Mutations in an antibody Fv directed against an Enterococcaceae ferredoxin

The target is ferredoxin from Enterococcaceae: MKCEIIPDRCIACGLCQTIAPEIFDYTDDGLVLFVGEPEATHEFIPESQQDAVIQSAKRCPSHAILYQNS

Starting Fv, with heavy (HC) and light (LC) chains each numbered sequentially: VH: EVKLVESGGGLVAPGGSLKLSCAASGFTFDVNIMSWVRQTPEKRLEWVAYILLDGDIKYYPDTVKGRFTISRDNAKNTLYLQMSSLKSEDTAIYYCIRRLLKDNYWGQGTTLTVSS VL: DVLMTQTPLSLPVSLGDQASISCRSSQTDPEIAEYLQVEWYLQKPGQSPKLLIYRTSNRASGVPDRFSGSGSGTDFTLKISRVEAEDLGVYYCFQNVQIPFTFGGGTKLEIK

Predicted starting complex, target first:
């Protein structure tokens, strides 16, 4: 699974970190980023985290989290 | 020092139009989400609009959708709310808001009264 | 739309009391309700609202530790362990995960 984040769409609600705390974090302005990779917009998602990323994308009210099954 | 100063409120007849402004200073305006929230005479708080960083993406509740337009001029550090087809239920104090995750900054508000 | 219902509408207290304010969501789908979260605001007389709690349980900057938020699903609670005079005003909950975003009707914290 490959995940893309679009921080410019983020509404700073914090929900995706609540759902997938090992994958998502926030900038000081509250915009989504990847844990340990603050400059990345794309990451490969380990199998153990794929359900959490799917829920994060589904529940994001502004659609700032996208994924592709490969 | 974060400052948000709303202006442009007043008395308007039903069906009328009015544009609110919010002058922002003390932060980098173009990287922040901005919002309008209103407080009715009954002290209820109602979310009115969000606008994202570049101004292309906007969200509204159905109660104002099609009548209100949020916009921003990042060169002038100014947030706007264009209101049309105004109704008596739009009477409220309108607050300009800088949205962050761990905090929010609210202006002092500007008052709109919609009355015959 | 998700309705946020606050109880009580008015909460008279003595200074030093513990206070507890409830906020309940109208969301009936348990899969959606699981991911609800709230912010809490205090509006003091003559002032604009100020954020106290974000993401249900996290205190905003400068908020004293006598304020605590909790809850999950449809039920959320704000507690004040020892009410001080500066805590008086109207408290609002707010949900920011389902559009349209909605506030509770408010709870007035006042002296007996």

All structures and binding effects described here come from computation, not from measurement.

Variant 1. LC I32F enlarges a CDR-L1 residue that only grazes target R59. Predicted binding after this mutation remains comparable to that of the starting design, which stays the reference. The ring makes little more contact than isoleucine does. Neighbouring LC E31 gains a salt bridge to target R59, without evident benefit.

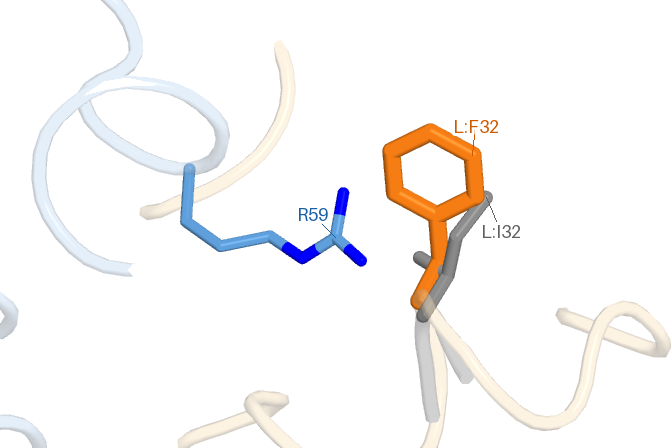
LC I32F beside target R59, with the old side chain gray, the new one orange and target residues blue, as in all close-ups. These views use one predicted model apiece and draw its polar contacts as dashes; the text goes by what most predictions agree on, which may be fewer bonds.

Variant 2. HC L53F replaces a CDR-H2 leucine that rests against target L31. Under this mutation, predicted affinity goes down sharply, and the reference is kept. The variant cannot be placed reliably on the target, so its contacts are unknown. A rigid aromatic ring may fit poorly beside target L31.

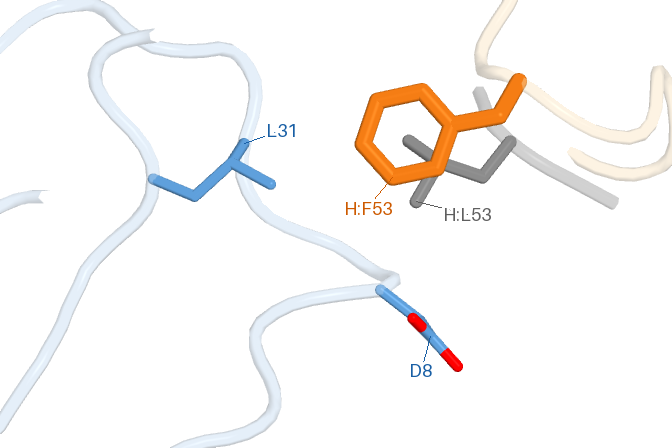
HC L53F with target D8 and L31.

Variant 3. HC L100W/LC I32S changes a CDR-H3 leucine lying against target D29 and the isoleucine at the edge of target R59. The computed binding call is a loss. The tryptophan contacts target D28 and D29 and hydrogen-bonds to the D28 backbone, while the serine hydrogen-bonds to target R59. LC E31 trades its backbone hydrogen bond to R59 for a salt bridge, and HC I57 loses contact with target R9. The new polar contacts apparently fail to offset these losses or the added bulk, and neither mutation is kept.

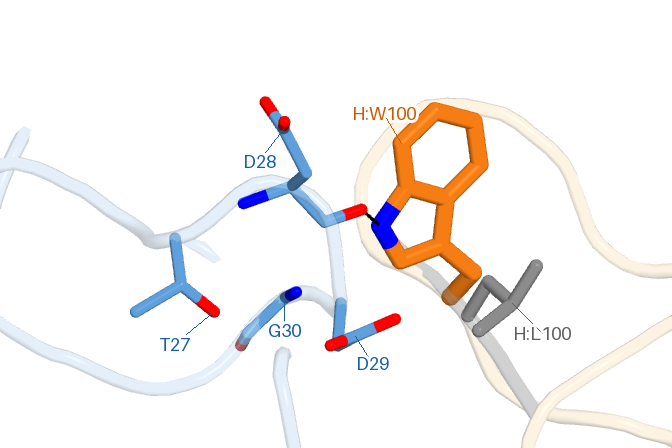
HC L100W with target T27, D28, D29 and G30.

Variant 4. LC E31T/R55H alters the CDR-L1 glutamate, which has a backbone hydrogen bond with target R59, and a CDR-L2 arginine that lies over target G14 and hydrogen-bonds to target Q17 and T18. The model indicates that the pair greatly weakens the interface, and it is discarded. No dependable structure results. Histidine probably lacks the reach to make the arginine's bonds, although the threonine may also contribute.

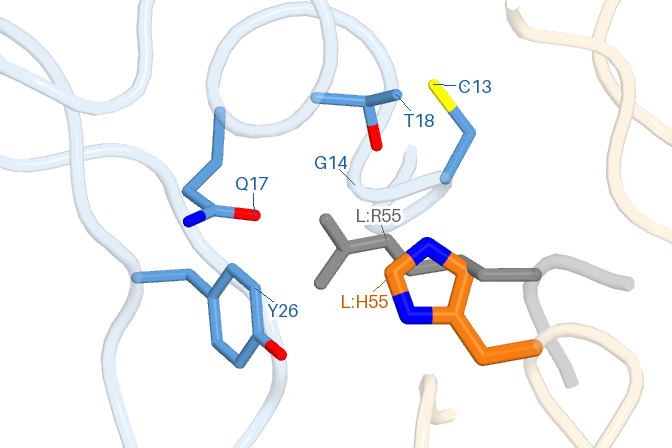
LC R55H with target C13, G14, Q17, T18 and Y26.

Variant 5. LC Q37R/R55K replaces the same arginine and a CDR-L1 glutamine that hydrogen-bonds to the backbone of target C13. With these mutations, affinity is expected to decrease, so the reference stands. The binding mode is uncertain. Lysine keeps the charge but lacks arginine's branched set of hydrogen-bond donors, and an arginine at LC 37 may be too long for the glutamine's site.

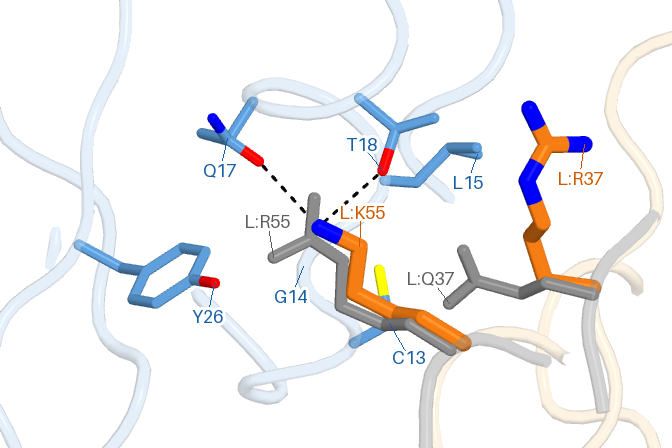
LC Q37R/R55K with target C13, G14, L15, Q17, T18 and Y26.

Variant 6. HC L52I/L101D changes a CDR-H2 leucine that contacts target R9 and a CDR-H3 leucine set against target C13 and Y26. In this binder, the pair strongly reduces predicted binding and is not retained. The complex is not modelled with confidence. Placing a carboxylate against cysteine and an aromatic ring is plausibly costly, but the altered branching at HC 52 could matter too.

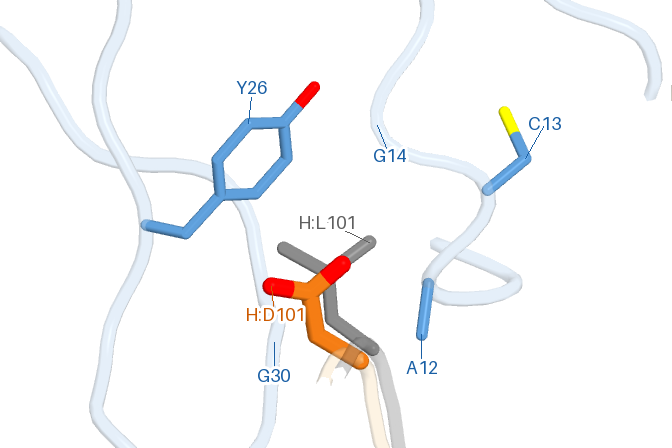
HC L101D, laid onto the earlier design's pose, with target A12, C13, G14, Y26 and G30.

Variant 7. LC Y35K/F101W exchanges a CDR-L1 tyrosine that lies against target I19 and R59 and a CDR-L3 phenylalanine that contacts target I11. Predicted binding deteriorates severely, and the reference is unchanged. No reliable placement is found. Lysine would remove a flat packing surface and bring a positive charge near target R59, while tryptophan might crowd target I11.

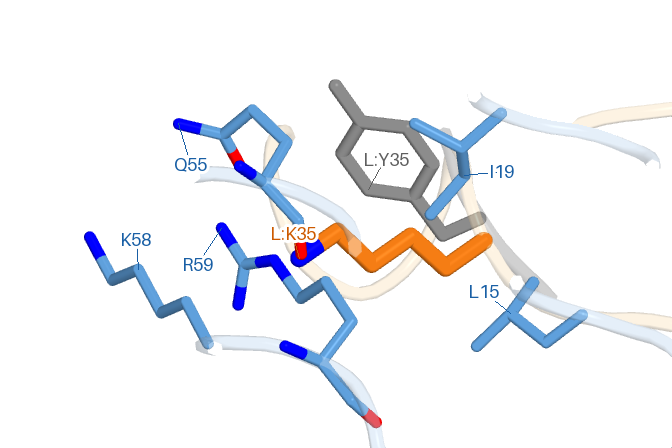
LC Y35K, laid onto the earlier design's pose, with target L15, I19, Q55, K58 and R59.

Variant 8. HC I57F/LC Q37V replaces a CDR-H2 isoleucine touching target R9 and the glutamine bonded to the target C13 backbone. Computed affinity goes down steeply, and both mutations are dropped. The orientation on the target is unresolved. Valine cannot form the glutamine's side-chain hydrogen bond, a likely cost, though the effect of the phenylalanine cannot be separated from it.

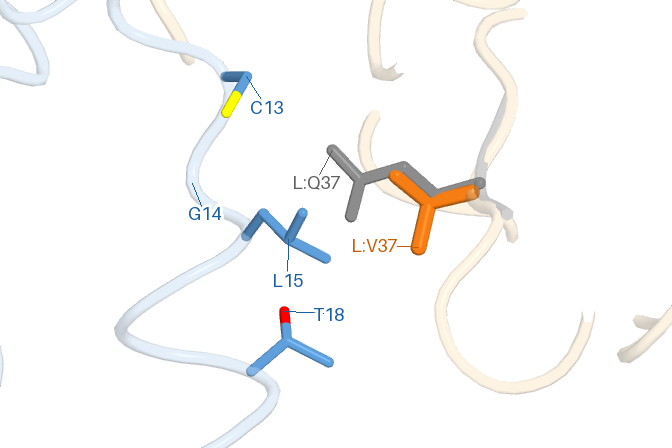
LC Q37V with target C13, G14, L15 and T18.

Variant 9. HC L52F alone places a ring where leucine meets target R9. The predicted binding call is a large loss, so leucine stays. No trustworthy complex emerges. Together with variant 6, this suggests that the site depends on leucine's particular shape and that hydrophobicity alone is insufficient.

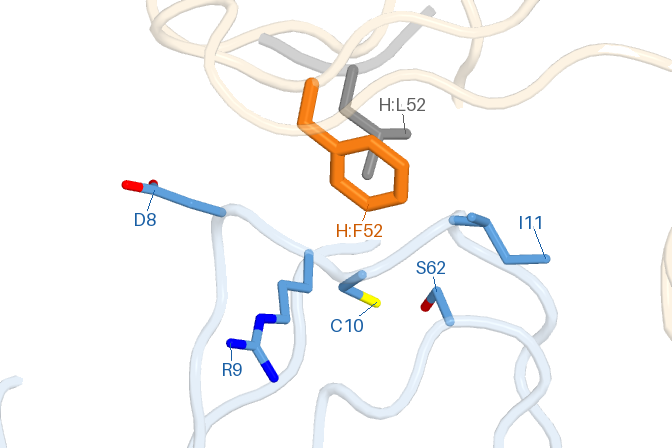
HC L52F with target D8, R9, C10, I11 and S62.

Variant 10. LC I32W/Y35V enlarges the residue skirting target R59 and shortens the one covering target I19 and R59. According to the model, this weakens the interface drastically, and the pair is set aside. Its contacts cannot be assigned. Valine probably leaves much of the tyrosine's footprint empty, and tryptophan two turns of phrase aside may add unhelpful bulk at LC 32.

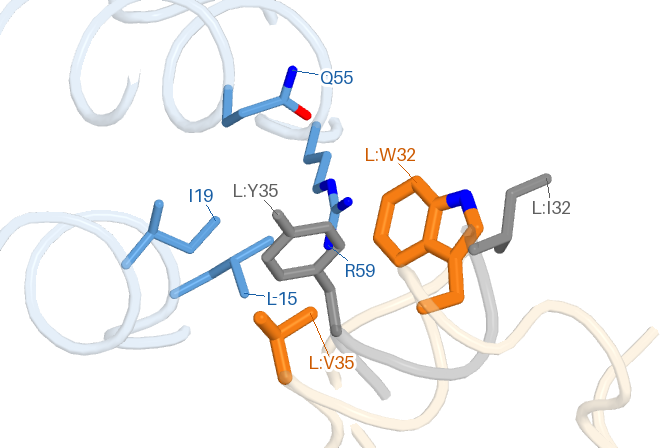
LC I32W/Y35V with target L15, I19, Q55 and R59.

Variant 11. HC L100I/LC N96D changes the leucine beside target D29 and a CDR-L3 asparagine in marginal contact with target I11, C13 and P61. Affinity is predicted to decrease substantially, and the starting design remains the reference. The modelled arrangement is unreliable. A new charge beside this largely nonpolar patch may be unfavorable, or the β-branched isoleucine may strain CDR-H3.

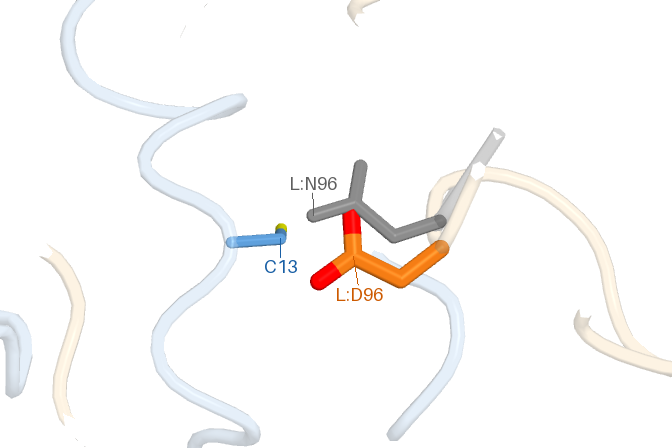
LC N96D with target C13.

Variant 12. HC L53R returns to the leucine that rests against target L31. In this binder, the mutation boosts predicted binding, and the variant becomes the reference. Arginine preserves the L31 contact and adds a salt bridge to target D8. Elsewhere, HC V31 gains packing with target D29 and LC R55 with target Q17, while HC Y59 leaves target S62 and HC L101 leaves target C13. The likely advantage is a flexible aliphatic stem with a charged tip, neither of which the phenylalanine of variant 2 offers.

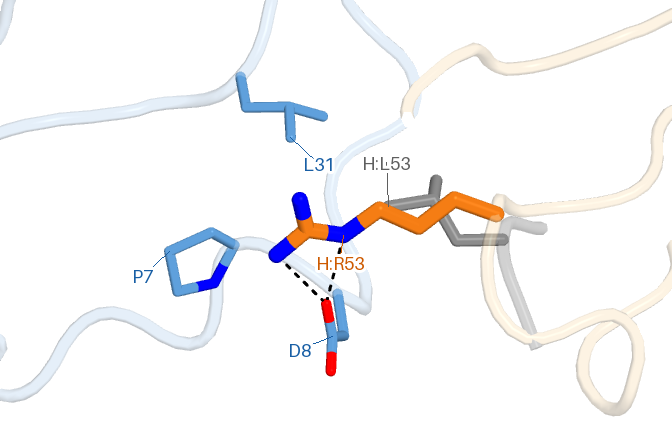
HC L53R with target P7, D8 and L31.

Variant 13. HC Y50N/L101E replaces a CDR-H2 tyrosine lying against target I11 and the leucine that now contacts target G14 and Y26. Predicted binding deteriorates greatly relative to the new reference, which is kept. No credible binding mode is obtained. Both mutations remove nonpolar surface from the interface. The result echoes variant 6 in suggesting that HC 101 disfavors acids, although neither variant tests that position alone.

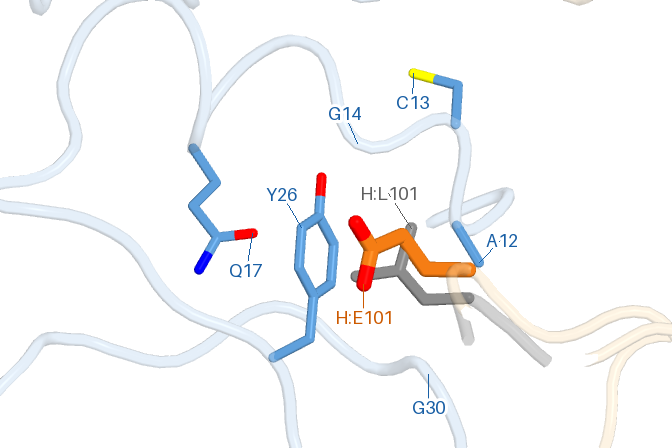
HC L101E with target A12, C13, G14, Q17, Y26 and G30.

Variant 14. HC V31S/I33P changes two CDR-H1 residues, a valine contacting target D29 and an isoleucine contacting target I11 and A12. Under these mutations, computed affinity goes up, and both enter the reference. Proline sits against target I11 and L31, while serine only brushes target D29 and L31. HC Y50 gains a hydrogen bond to the target I11 backbone, and HC Y59 and L101 recover their contacts with target S62 and C13. LC Y35 loses a hydrogen bond to target Q55, and LC R55 its packing with target Q17. The smaller residues may let the HC seat more closely, but their separate contributions are unknown.

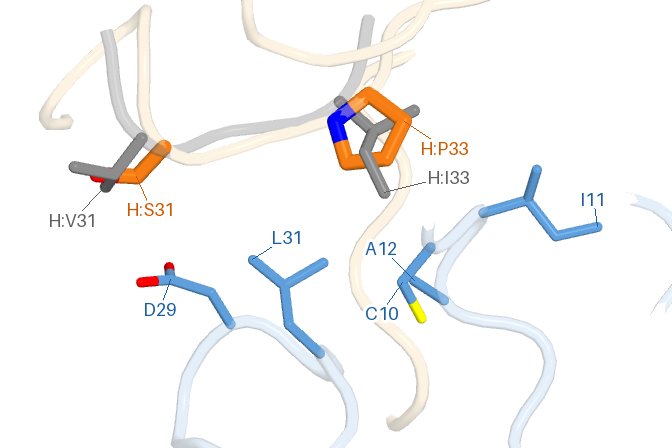
HC V31S/I33P with target C10, I11, A12, D29 and L31.

Variant 15. LC I32F is introduced into this reference, where the isoleucine still only grazes target R59. The computed binding call is a loss, and isoleucine is retained. The ring now lies against R59, and LC E31 again forms a salt bridge with that arginine. These added contacts do not explain the decline.

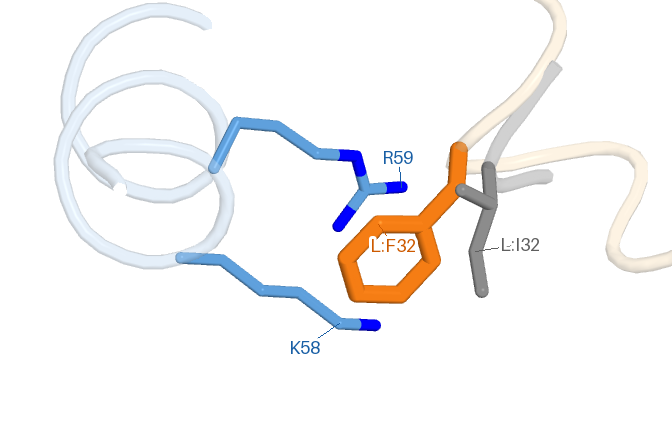
LC I32F with target K58 and R59.

Variant 16. HC L100G/LC T56S removes the side chain lying against target D29 and trims a CDR-L2 threonine with no persistent target contact. The model indicates that the pair strengthens the interface, and it is carried forward. Glycine only skims target A12 and D29, and the serine likewise makes no lasting contact. HC N32 switches from hydrogen bonding with target D29 to packing against it. Relief of crowding or greater CDR-H3 flexibility would fit the poorer results of the tryptophan and isoleucine variants, but HC 100 is never mutated alone.

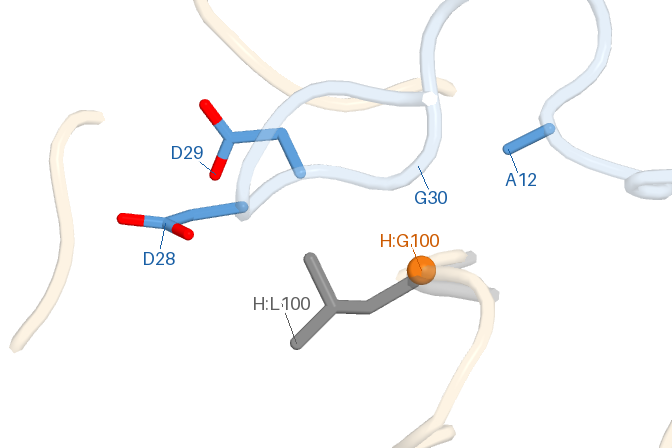
HC L100G with target A12, D28, D29 and G30.

Variant 17. LC I32F is applied to the updated reference, again replacing an isoleucine at the fringe of target R59. Affinity is expected to decrease sharply, and the reference stands. The ring makes only slight contact with R59, and the salt bridge from LC E31 reappears. The contacts offer no explanation, but the same mutation evidently fares differently in different backgrounds.

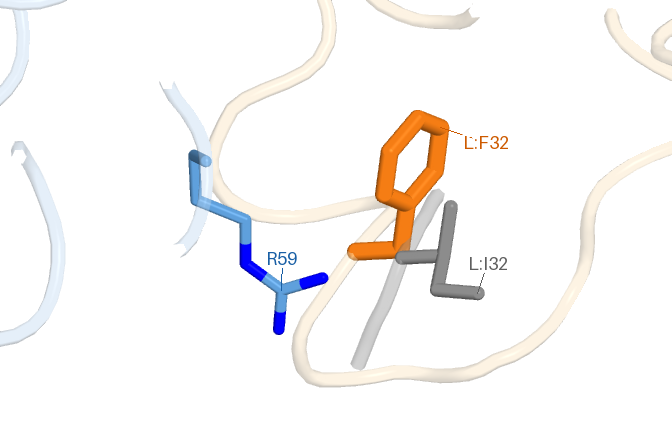
LC I32F beside target R59.

The best design is variant 16, which carries HC V31S/I33P/L53R/L100G and LC T56S. Its interface is modelled with confidence, and it is predicted to bind far better than the starting Fv.

Final sequence: VH: EVKLVESGGGLVAPGGSLKLSCAASGFTFDSNPMSWVRQTPEKRLEWVAYILRDGDIKYYPDTVKGRFTISRDNAKNTLYLQMSSLKSEDTAIYYCIRRGLKDNYWGQGTTLTVSS VL: DVLMTQTPLSLPVSLGDQASISCRSSQTDPEIAEYLQVEWYLQKPGQSPKLLIYRSSNRASGVPDRFSGSGSGTDFTLKISRVEAEDLGVYYCFQNVQIPFTFGGGTKLEIK

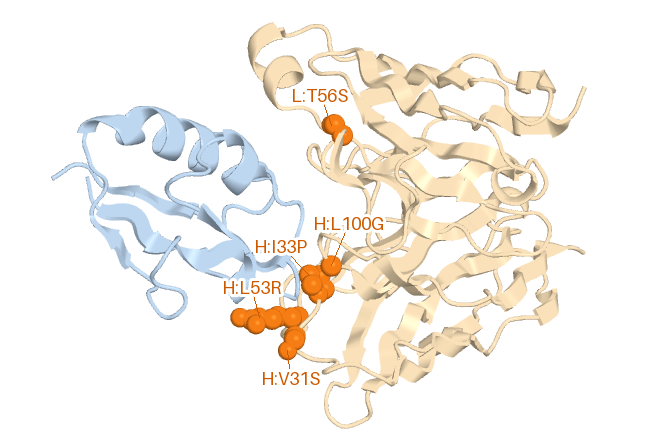
The final complex, with the target pale blue, the binder pale orange and side chains that differ from the start as orange spheres.

On this target, the predictions favor closely fitted nonpolar packing supported by well-placed polar bonds. Target I11 is enclosed by HC P33, Y50 and L52 and LC F101, with HC Y50 also bonding to its backbone. Uncharged, hydrophobic side chains suit this site, as they do HC L101 against target C13, G14 and Y26, and LC V97 against target L15. HC L52 and I57 supply aliphatic contact with target R9.

On the LC side, the predictions favor glutamine at 37 for the target C13 backbone, arginine at 55 for target G14, Q17 and T18, and tyrosine at 35 for target I19, Q55 and R59. Near the target's acidic residues, they favor arginine at HC 53, which spans target L31 and D8, and small residues at HC 31 and 100 beside target D29. HC D54 remains close to the like-charged target D8, a possible liability that is untested.

The predictions argue against phenylalanine at HC 52, HC 53 and, in the improved backgrounds, LC 32. Less directly, because the evidence comes from paired mutations, they disfavor acids at HC 101 and LC 96 and the replacement of LC Y35, Q37 or R55. An extra contact is not sufficient in itself: the salt bridge between LC E31 and target R59 appears repeatedly without a predicted gain.